# Editing a nanobody against a cyanobacterial UBP-type domain

The target is a UBP-type domain-containing protein from Cyanophyceae.

Target sequence: MTCEHLNNLTVENLISKAAYPIFRCEECIKINSRWVHLRICQTCGKMLCCDSSEHQHARRHYEATNHAVVSSAELGEQWLWCFADEQGKNY

Starting nanobody, numbered sequentially along the chain: QVQLVESGGGSVQPGESLRLSCQASGRIFSLLSMAWYRQAPGKQRELVARITRYGRTTYGDSAWGRFTISRDNTRNTVYLQMTSLNVEDTAVYYCNGRRFYWEGGRGSEEYWGRGTQVTVSS

Predicted structure:
């Protein structure tokens, strides 16, 4: 049993947090809100707040776009999460 | 808290069908990822089928092509339709529900039913 969304991602084709000069939730700043942790959409590169955040912008982004996979933008974390299949993968 | 109650188990002959139901108490059913597991005597518990809160399904190897998982959020119920049953499907079938508090799977709560017996014998 496998998640094809995760299987198609390799270390070489991931959108890396190292490419970002600023760590903030792109949607929270529009509404002057706060976030707890950050995620990066592996389809479009938006940086959005996690499920523990008040607005859950990463999940809302998945619900609106079907971009299924996020990575953690947090320091020291190297994992992916697929919202569609509710599966994770470390790298 | 969530309580899960399975029903629909019983004894059938090879080739027959059964439909299992699992009803959840409480108000958070629509937030749960639901699954069916089974355990035959002397074997490890194995995944039969999963359905996410958004309705996406995945199947274990033993169930693929013969079993269908579905959910009805208005009835707080998950179903397992089993067809073409054989003796190797004899097991206790357990309903499982999981709520993810945040992504990455590290924060979740898991709920188990008490199981329902399915026996396939001629």
């Amino acid at each position: 049993m496998t998640c094809e969304h995760l299987n198609n991602l390799t270390v070489e084709n991931l959108i890396s947090k190292a490419a970002y000069p600023i760590f903030r939730c792109e949607e929270c700043i529009k509404i002057n809100s706060r976030w707890v942790h950050l995620r990066i959409c592996q389809t479009c590169g938006k940086m959005l707040c996690c499920d523990s955040s008040e607005h859950q912008h990463a999940r809302r982004h998945y619900e609106a776009t079907n971009h299924a996979v996020v990575s953690s933008a947090e320091l020291g974390e190297q994992w992916l999460w697929c919202f569609a299949d509710e599966q994770g993968k470390n790298y | 808290q969530v309580q899960l109650v399975e029903s629909g188990g019983g004894s059938v002959q090879p080739g027959e069908s059964l439909r299992l139901s699992c009803q959840a108490s409480g108000r958070i059913f629509s937030l749960l990822s639901m699954a069916w597991y089974r355990q035959a005597p002397g074997k490890q518990r194995e995944l039969v089928a999963r359905i996410t809160r958004y309705g996406r399904t995945t199947y274990g190897d033993s169930a693929w092509g013969r079993f269908t998982i579905s959910r009805d959020n208005t009835r707080n119920t998950v179903y397992l339709q089993m067809t073409s049953l054989n003796v190797e499907d004899t097991a206790v079938y357990y309903c499982n529900g999981r709520r993810f508090y945040w992504e990455g799977g590290r924060g979740s709560e898991e709920y188990w039913g008490r199981g329902t017996q399915v026996t396939v014998s001629s």

All structures and outcomes here are computed predictions, untested by experiment.

## CDR3 and CDR2 around target Arg39 and Glu86

Problem: Binder Trp102 grazes target Asp51 and Ser52, and binder Gly105 grazes target Trp81. Does the W102D/G105P variant lose predicted affinity?

Solution: No, it gains predicted affinity and becomes the template, the design on which further edits are made. Asp102 forms a salt bridge with target Arg39 and packs against Cys50, while binder Pro105 still only brushes target Trp81. The new charge pair probably helps, though proline may also stiffen the loop.

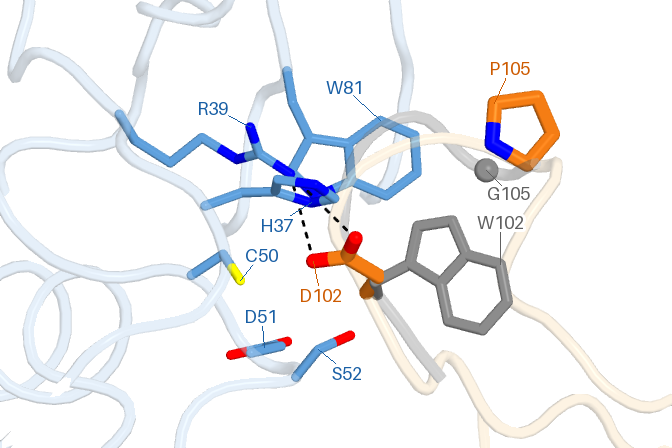
W102D and G105P near target Arg39, Cys50 and Trp81, with old side chains gray, new ones orange and target residues blue. Dashes in these pictures mark polar contacts in a single prediction; the text goes by what most predictions agree on, which may be fewer bonds.

Problem: Binder Arg53 lies near the like-charged target Arg59. Binder Glu103 pairs with target Arg39, hydrogen-bonds to the Asp51 backbone and nestles against Cys50, Trp79, Trp81 and Phe83. How does R53Q/E103Q affect predicted affinity?

Solution: Predicted affinity decreases sharply, and no reliable binding pose emerges. Glutamine keeps glutamate's shape but cannot form its salt bridge, a plausible cause, although R53Q may contribute.

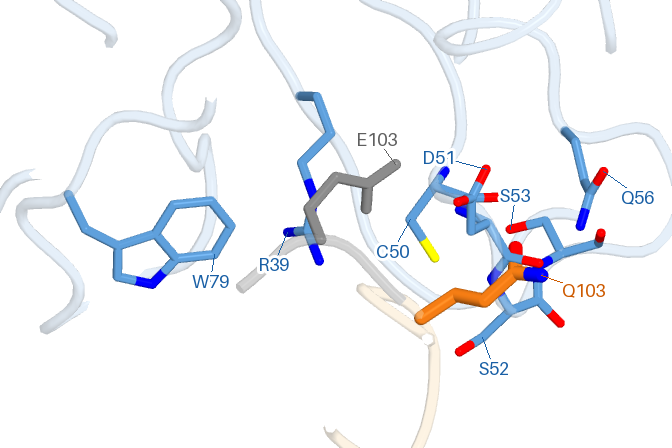
E103Q overlaid on the template's pose, near target Arg39, Asp51 and Trp79.

Problem: Binder Tyr54 hydrogen-bonds to target Arg59 and Glu63, while binder Arg56 and Glu103 pair with target Asp85 and Arg39, respectively. Is Y54F/R56G/E103Q a poorer predicted binder than the template?

Solution: Yes, it is predicted to be far poorer and cannot be placed with confidence. Losing a hydroxyl and both charges probably weakens the hold of both loops.

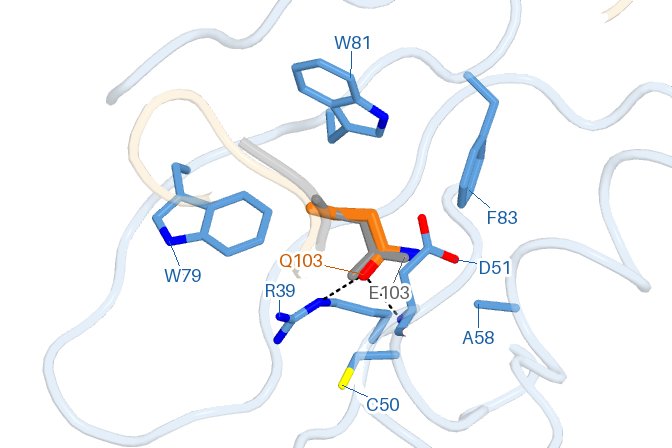
E103Q among target Arg39, Cys50, Trp81 and Phe83.

Problem: In CDR1, Ser33 hydrogen-bonds to target Glu86. Binder Arg53 sits near target Arg59, binder Thr57 has no lasting contact, and binder Glu103 pairs with target Arg39. Does S33V/R53T/T57A/E103D lose predicted affinity?

Solution: No, it gains predicted affinity and becomes the template. Val33 and Thr53 rest against target Glu86, Thr53 also hydrogen-bonds to it, and Ala57 remains uninvolved. The shorter Asp103 keeps the salt bridge but leaves the target's tryptophans. Binder Tyr54 trades its bonds to target Arg59 and Glu63 for the Ala84 backbone, and binder Arg50 gains the target's Glu86 backbone. A closer fit around Glu86 may explain the gain, but no edit is isolated.

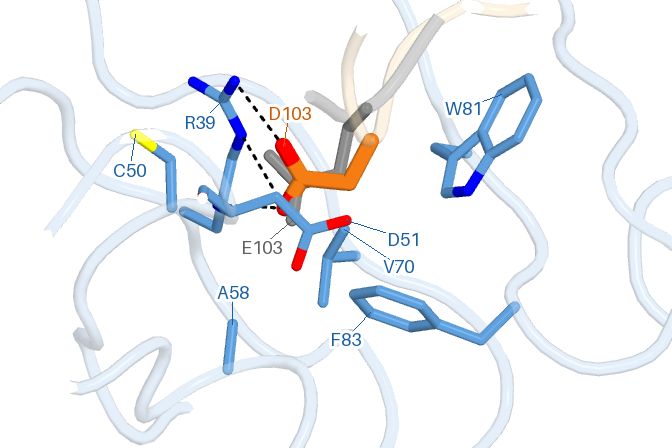
E103D beside target Arg39, Cys50, Asp51 and Phe83.

## The flanks at target Thr2 and Trp79

Problem: In CDR2, Thr58 skims target Thr2 and Asp85; in CDR3, Arg106 lies against target Trp79. What does T58N/R106L do to predicted affinity?

Solution: Predicted affinity increases, and both edits enter the template. Asn58 settles against target Thr2, and Leu106 against target Glu77 and Trp79. Leucine's nonpolar side chain may suit the tryptophan ring, though either edit could be responsible.

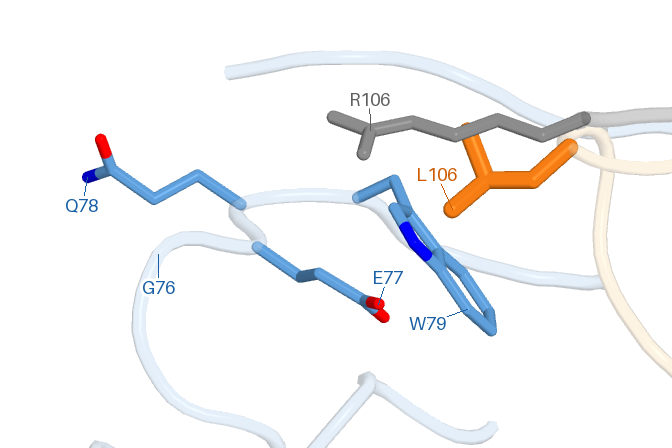
R106L next to target Glu77 and Trp79.

## The target's Ala84 to Gly88 stretch and its neighbours

Problem: Binder Thr53 hydrogen-bonds to target Glu86, and binder Arg56 touches target Ala84 and pairs with Asp85. Is T53N/R56Y expected to bind more poorly than the template?

Solution: Yes, it is expected to bind far more poorly, with no dependable pose. Tyrosine cannot balance the charge of target Asp85, and asparagine may fit less well beside Glu86.

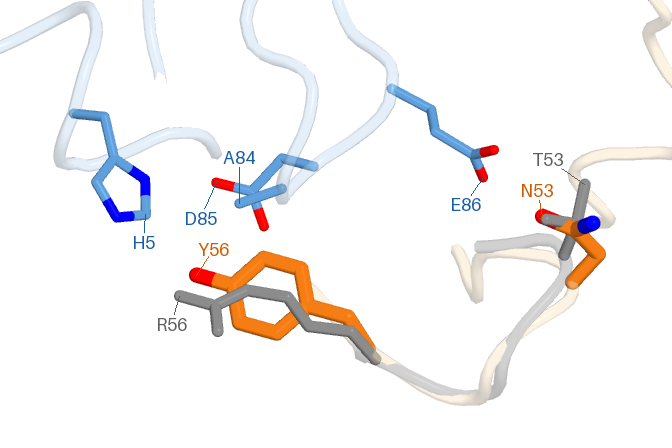
R56Y and T53N overlaid on the template's pose, near target Ala84, Asp85 and Glu86.

Problem: Binder Arg56 and Asp103 form salt bridges with target Asp85 and Arg39. Binder Asn58 touches target Thr2, and binder Pro105 touches target Trp79 and Gly88. Does R56N/N58S/D103W/P105V lose predicted affinity?

Solution: Yes, much predicted affinity is lost, and the binder shifts. Trp103 lies along target Trp79, Trp81 and Gly88 to Asn90, while Asn56 bonds to the target's Ala84 backbone. Ser58 and Val105 make little or no contact. The new aromatic packing apparently cannot replace the lost salt bridges.

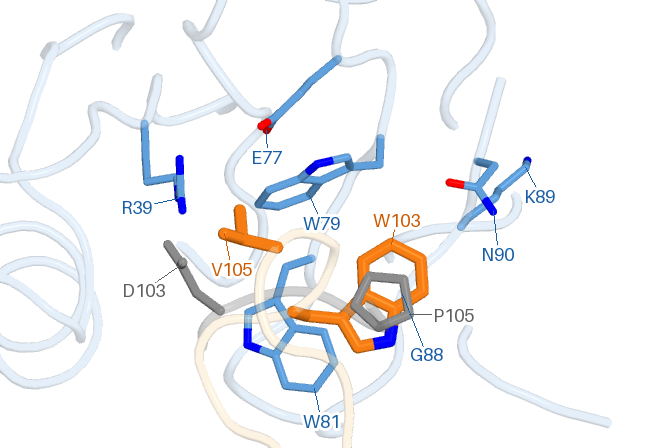
D103W and P105V near target Arg39, Trp79 and Trp81, with the template overlaid on the variant's pose.

Problem: Binder Arg50 hydrogen-bonds to the backbone of target Asp85 and Glu86. Binder Tyr54 rests on target Ala84 and Glu86, and binder Pro105 on target Trp79 and Gly88. How does R50G/Y54R/P105A affect predicted affinity?

Solution: Predicted affinity falls steeply, leaving the pose uncertain. Glycine has no side chain to reach the target backbone, which may matter alongside the loss of both rings.

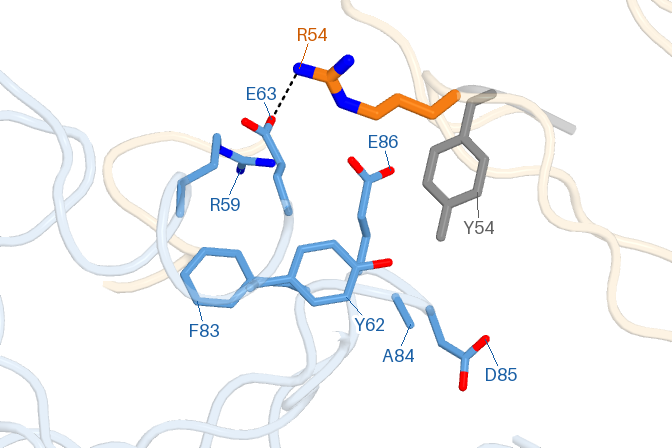
Y54R near target Arg59, Glu63, Ala84 and Glu86.

Problem: Binder Arg50 holds the backbone of target Asp85 and Glu86, and binder Arg56 pairs with that aspartate's side chain. Is R50N/R56G a poorer predicted binder than the template?

Solution: Yes, a much poorer one in the prediction. Asn50 only brushes target Thr2 and Gln87, and Gly56 has no lasting contact. This acidic stretch appears to favor long, positive side chains.

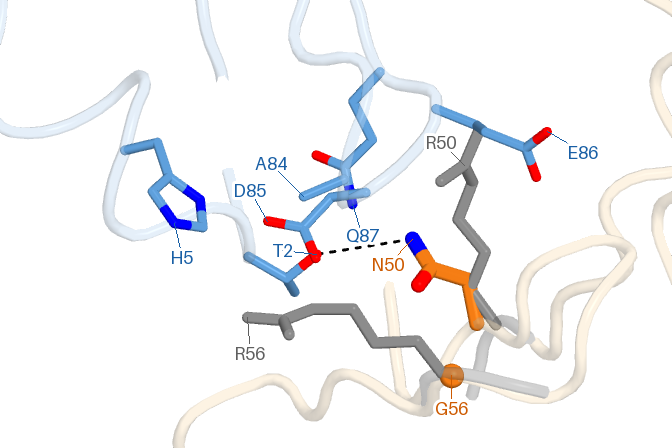
R50N and R56G facing target Thr2, Asp85, Glu86 and Gln87.

Problem: Binder Thr52 sits against target Asp85 and Glu86, whose backbone accepts hydrogen bonds from binder Arg50. Does R50L/T52Y lose predicted affinity?

Solution: Yes, the predicted loss is large, and no trustworthy complex results. Leucine's side chain cannot donate those bonds, and tyrosine may be too bulky for threonine's place.

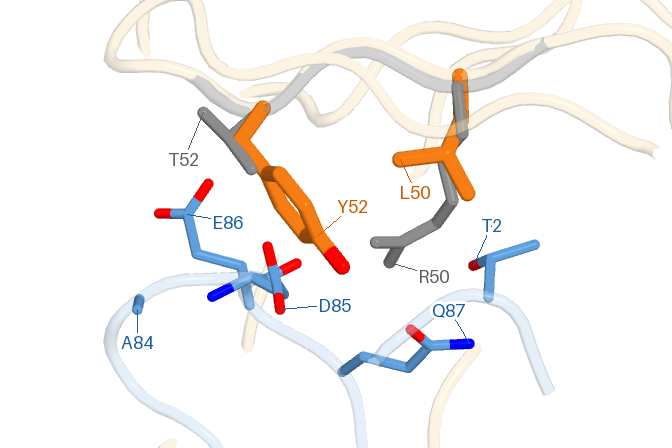
T52Y and R50L overlaid on the template's pose, near target Asp85, Glu86 and Gln87.

Problem: Binder Thr52 contacts target Asp85 and Glu86. In CDR3, Tyr101 grazes target Ser52, and Gly104 grazes target Trp79 and Trp81. What is the effect of T52I/Y101V/G104R on predicted affinity?

Solution: Predicted affinity decreases greatly, with no reliable pose to show why. Isoleucine removes a hydroxyl beside acidic residues, and replacing glycine might distort CDR3.

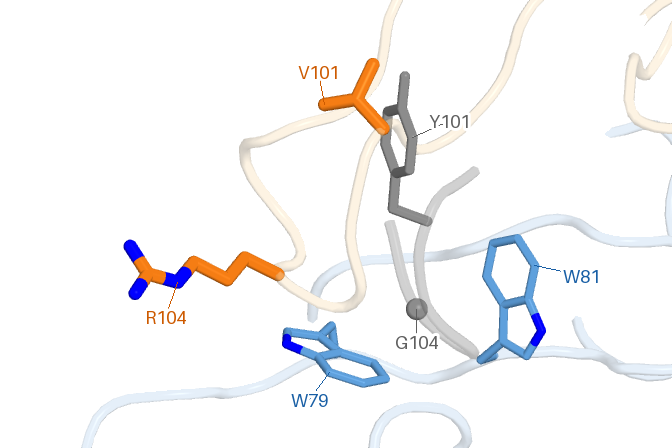
G104R and Y101V overlaid on the template's pose, with target Trp79 and Trp81.

## The charged patches at target Arg39, Asp85 and Glu86

Problem: Binder Asn58 touches target Thr2. Binder Asp102 and Asp103 both pair with target Arg39, and the former also hydrogen-bonds to target Ser52. Is N58H/D102H/D103L a poorer predicted binder than the template?

Solution: Yes, it is predicted to be far poorer. His58 gains a hydrogen bond to target Asp85, but His102 and Leu103 scarcely reach the target. Losing the acidic pair probably outweighs that bond.

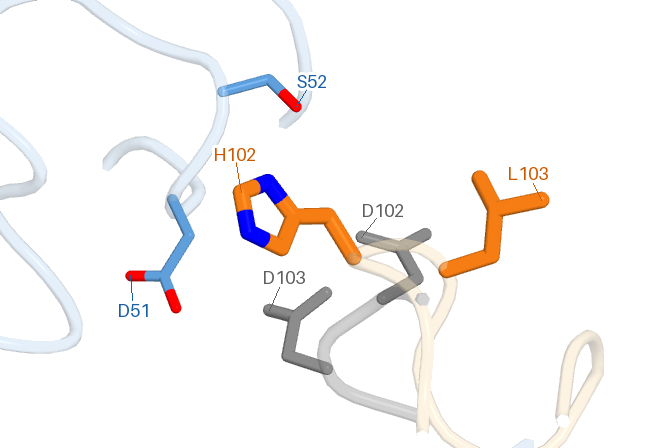
D103L and D102H near target Asp51 and Ser52, with the template overlaid on the variant's pose.

Problem: Binder Thr53 hydrogen-bonds to target Glu86, binder Arg56 pairs with target Asp85, and Gly107 in CDR3 has no lasting contact. Does T53R/R56K/G107L lose predicted affinity?

Solution: No, it gains predicted affinity and becomes the template. Arg53 keeps a backbone hydrogen bond to target Glu86 and adds a salt bridge that it lacked in the starting design. Lys56 preserves the pairing with target Asp85, and Leu107 stays uninvolved. The added attraction may outweigh repulsion from nearby target Arg59, though the edits are not tested separately.

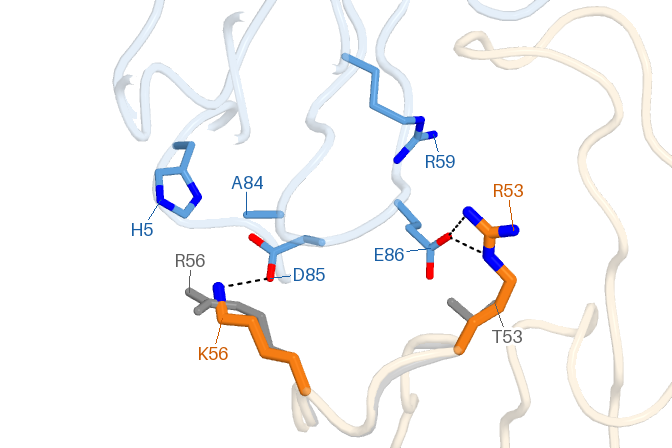
R56K and T53R beside target Arg59, Asp85 and Glu86.

Problem: Binder Thr52 lies against target Asp85 and Glu86, binder Lys56 pairs with that aspartate, and binder Tyr101 skims target Ser52. How does T52V/K56N/Y101D affect predicted affinity?

Solution: Predicted affinity drops sharply, and the binder's placement is unresolved. Removing the positive charge at position 56 is a likely contributor, consistent with earlier neutral replacements there.

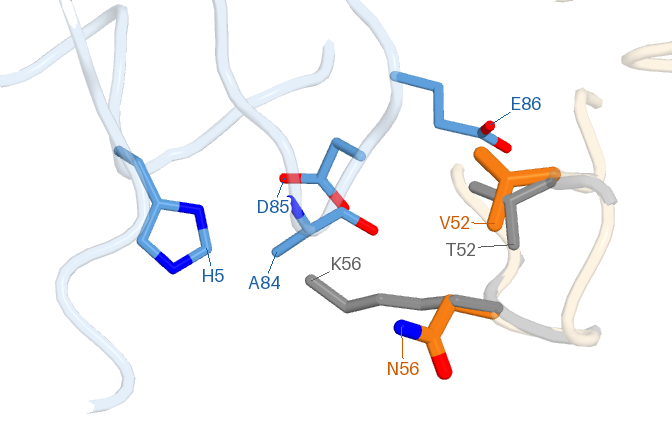
T52V and K56N overlaid on the template's pose, near target Asp85 and Glu86.

Problem: Binder Asp102 and Asp103 share target Arg39 and hydrogen-bond to target Ser52 and the Asp51 backbone, respectively. Is D102W/D103E expected to bind more poorly than the template?

Solution: Yes, much weaker binding is expected. Glu103 retains its salt bridge and backbone bond, whereas Trp102 rests on target Trp79 and gives up the polar contacts. This suggests that losing Asp102 is the greater cost.

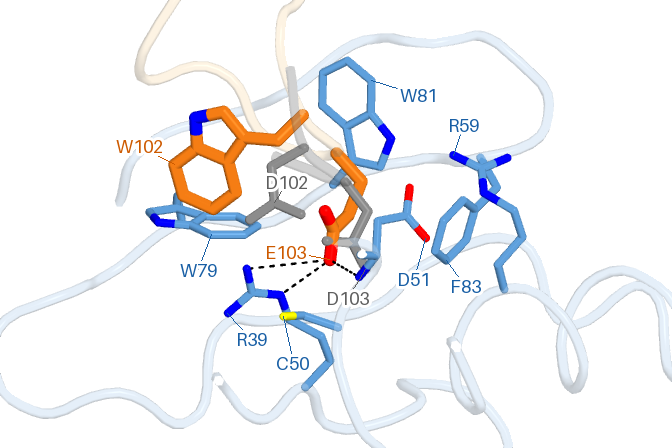
D103E and D102W among target Arg39, Asp51, Trp79 and Trp81.

Problem: Binder Val33 touches target Glu86, binder Arg50 holds the adjoining target backbone, and binder Asp103 pairs with target Arg39. Does V33H/R50E/D103W lose predicted affinity?

Solution: Yes, predicted affinity is greatly reduced, with no convincing pose. Glu50 would bring negative charge to an acidic surface, and Trp103 cannot form a salt bridge, so both patches probably suffer.

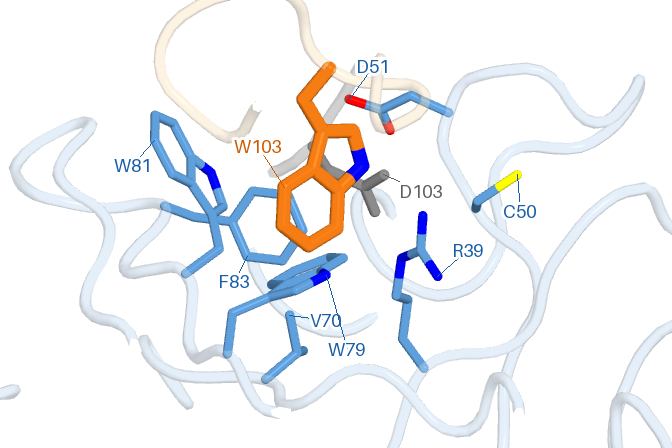
D103W near target Arg39, Cys50, Trp81 and Phe83.

Problem: Binder Thr52 rests on target Asp85 and Glu86, and binder Arg53 pairs with that glutamate. What does T52K/R53Y do to predicted affinity?

Solution: Predicted affinity decreases greatly, and the complex cannot be modelled reliably. Tyrosine removes the charge at position 53, and lysine, despite its suitable charge, may be too long for position 52.

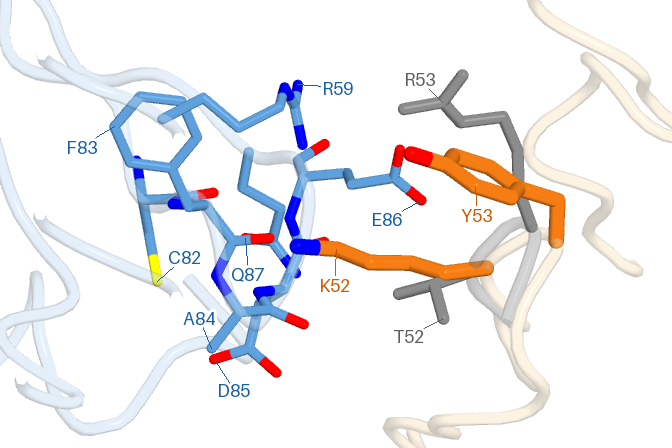
R53Y and T52K overlaid on the template's pose, near target Arg59, Asp85 and Glu86.

## The whole interface

The best design is the template formed by T53R/R56K/G107L. It is predicted to bind far better than the start, with a confidently modelled interface. Its net edits are S33V, R56K, T57A, T58N, W102D, E103D, G105P, R106L and G107L.

Final sequence: QVQLVESGGGSVQPGESLRLSCQASGRIFSLLVMAWYRQAPGKQRELVARITRYGKANYGDSAWGRFTISRDNTRNTVYLQMTSLNVEDTAVYYCNGRRFYDDGPLLSEEYWGRGTQVTVSS

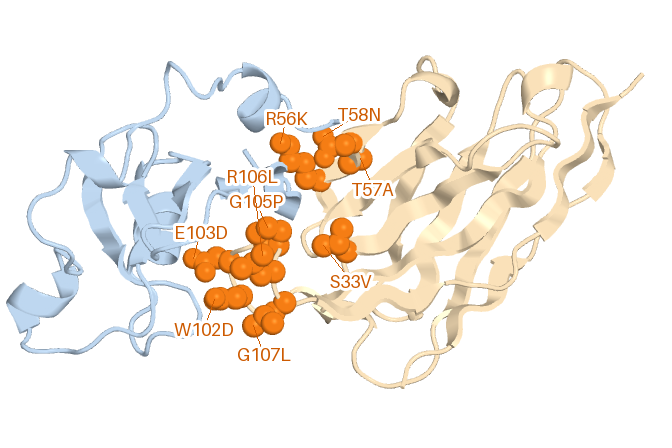
The final complex, with the target pale blue, the binder pale orange and side chains that differ from the start as orange spheres.

The predictions favor a binder that matches two oppositely charged patches. In CDR3, acidic residues at 102 and 103, both aspartate in the best design, engage target Arg39 and hydrogen-bond around Asp51 and Ser52. In CDR2, Arg50 holds the backbone of target Asp85 and Glu86, lysine or arginine at 56 pairs with the aspartate, and arginine or threonine at 53 engages the glutamate. Around these, the favored binder has compact Val33 and Thr52 against the acidic stretch, and nonpolar Phe100, Pro105 and Leu106 over the target's Trp79 and Trp81 surface.

Because every variant combines edits, these preferences are inferences. The predictions argue against removing the positive charge at binder position 50 or 56, enlarging Thr52, or trading the CDR3 acids for neutral or bulky side chains.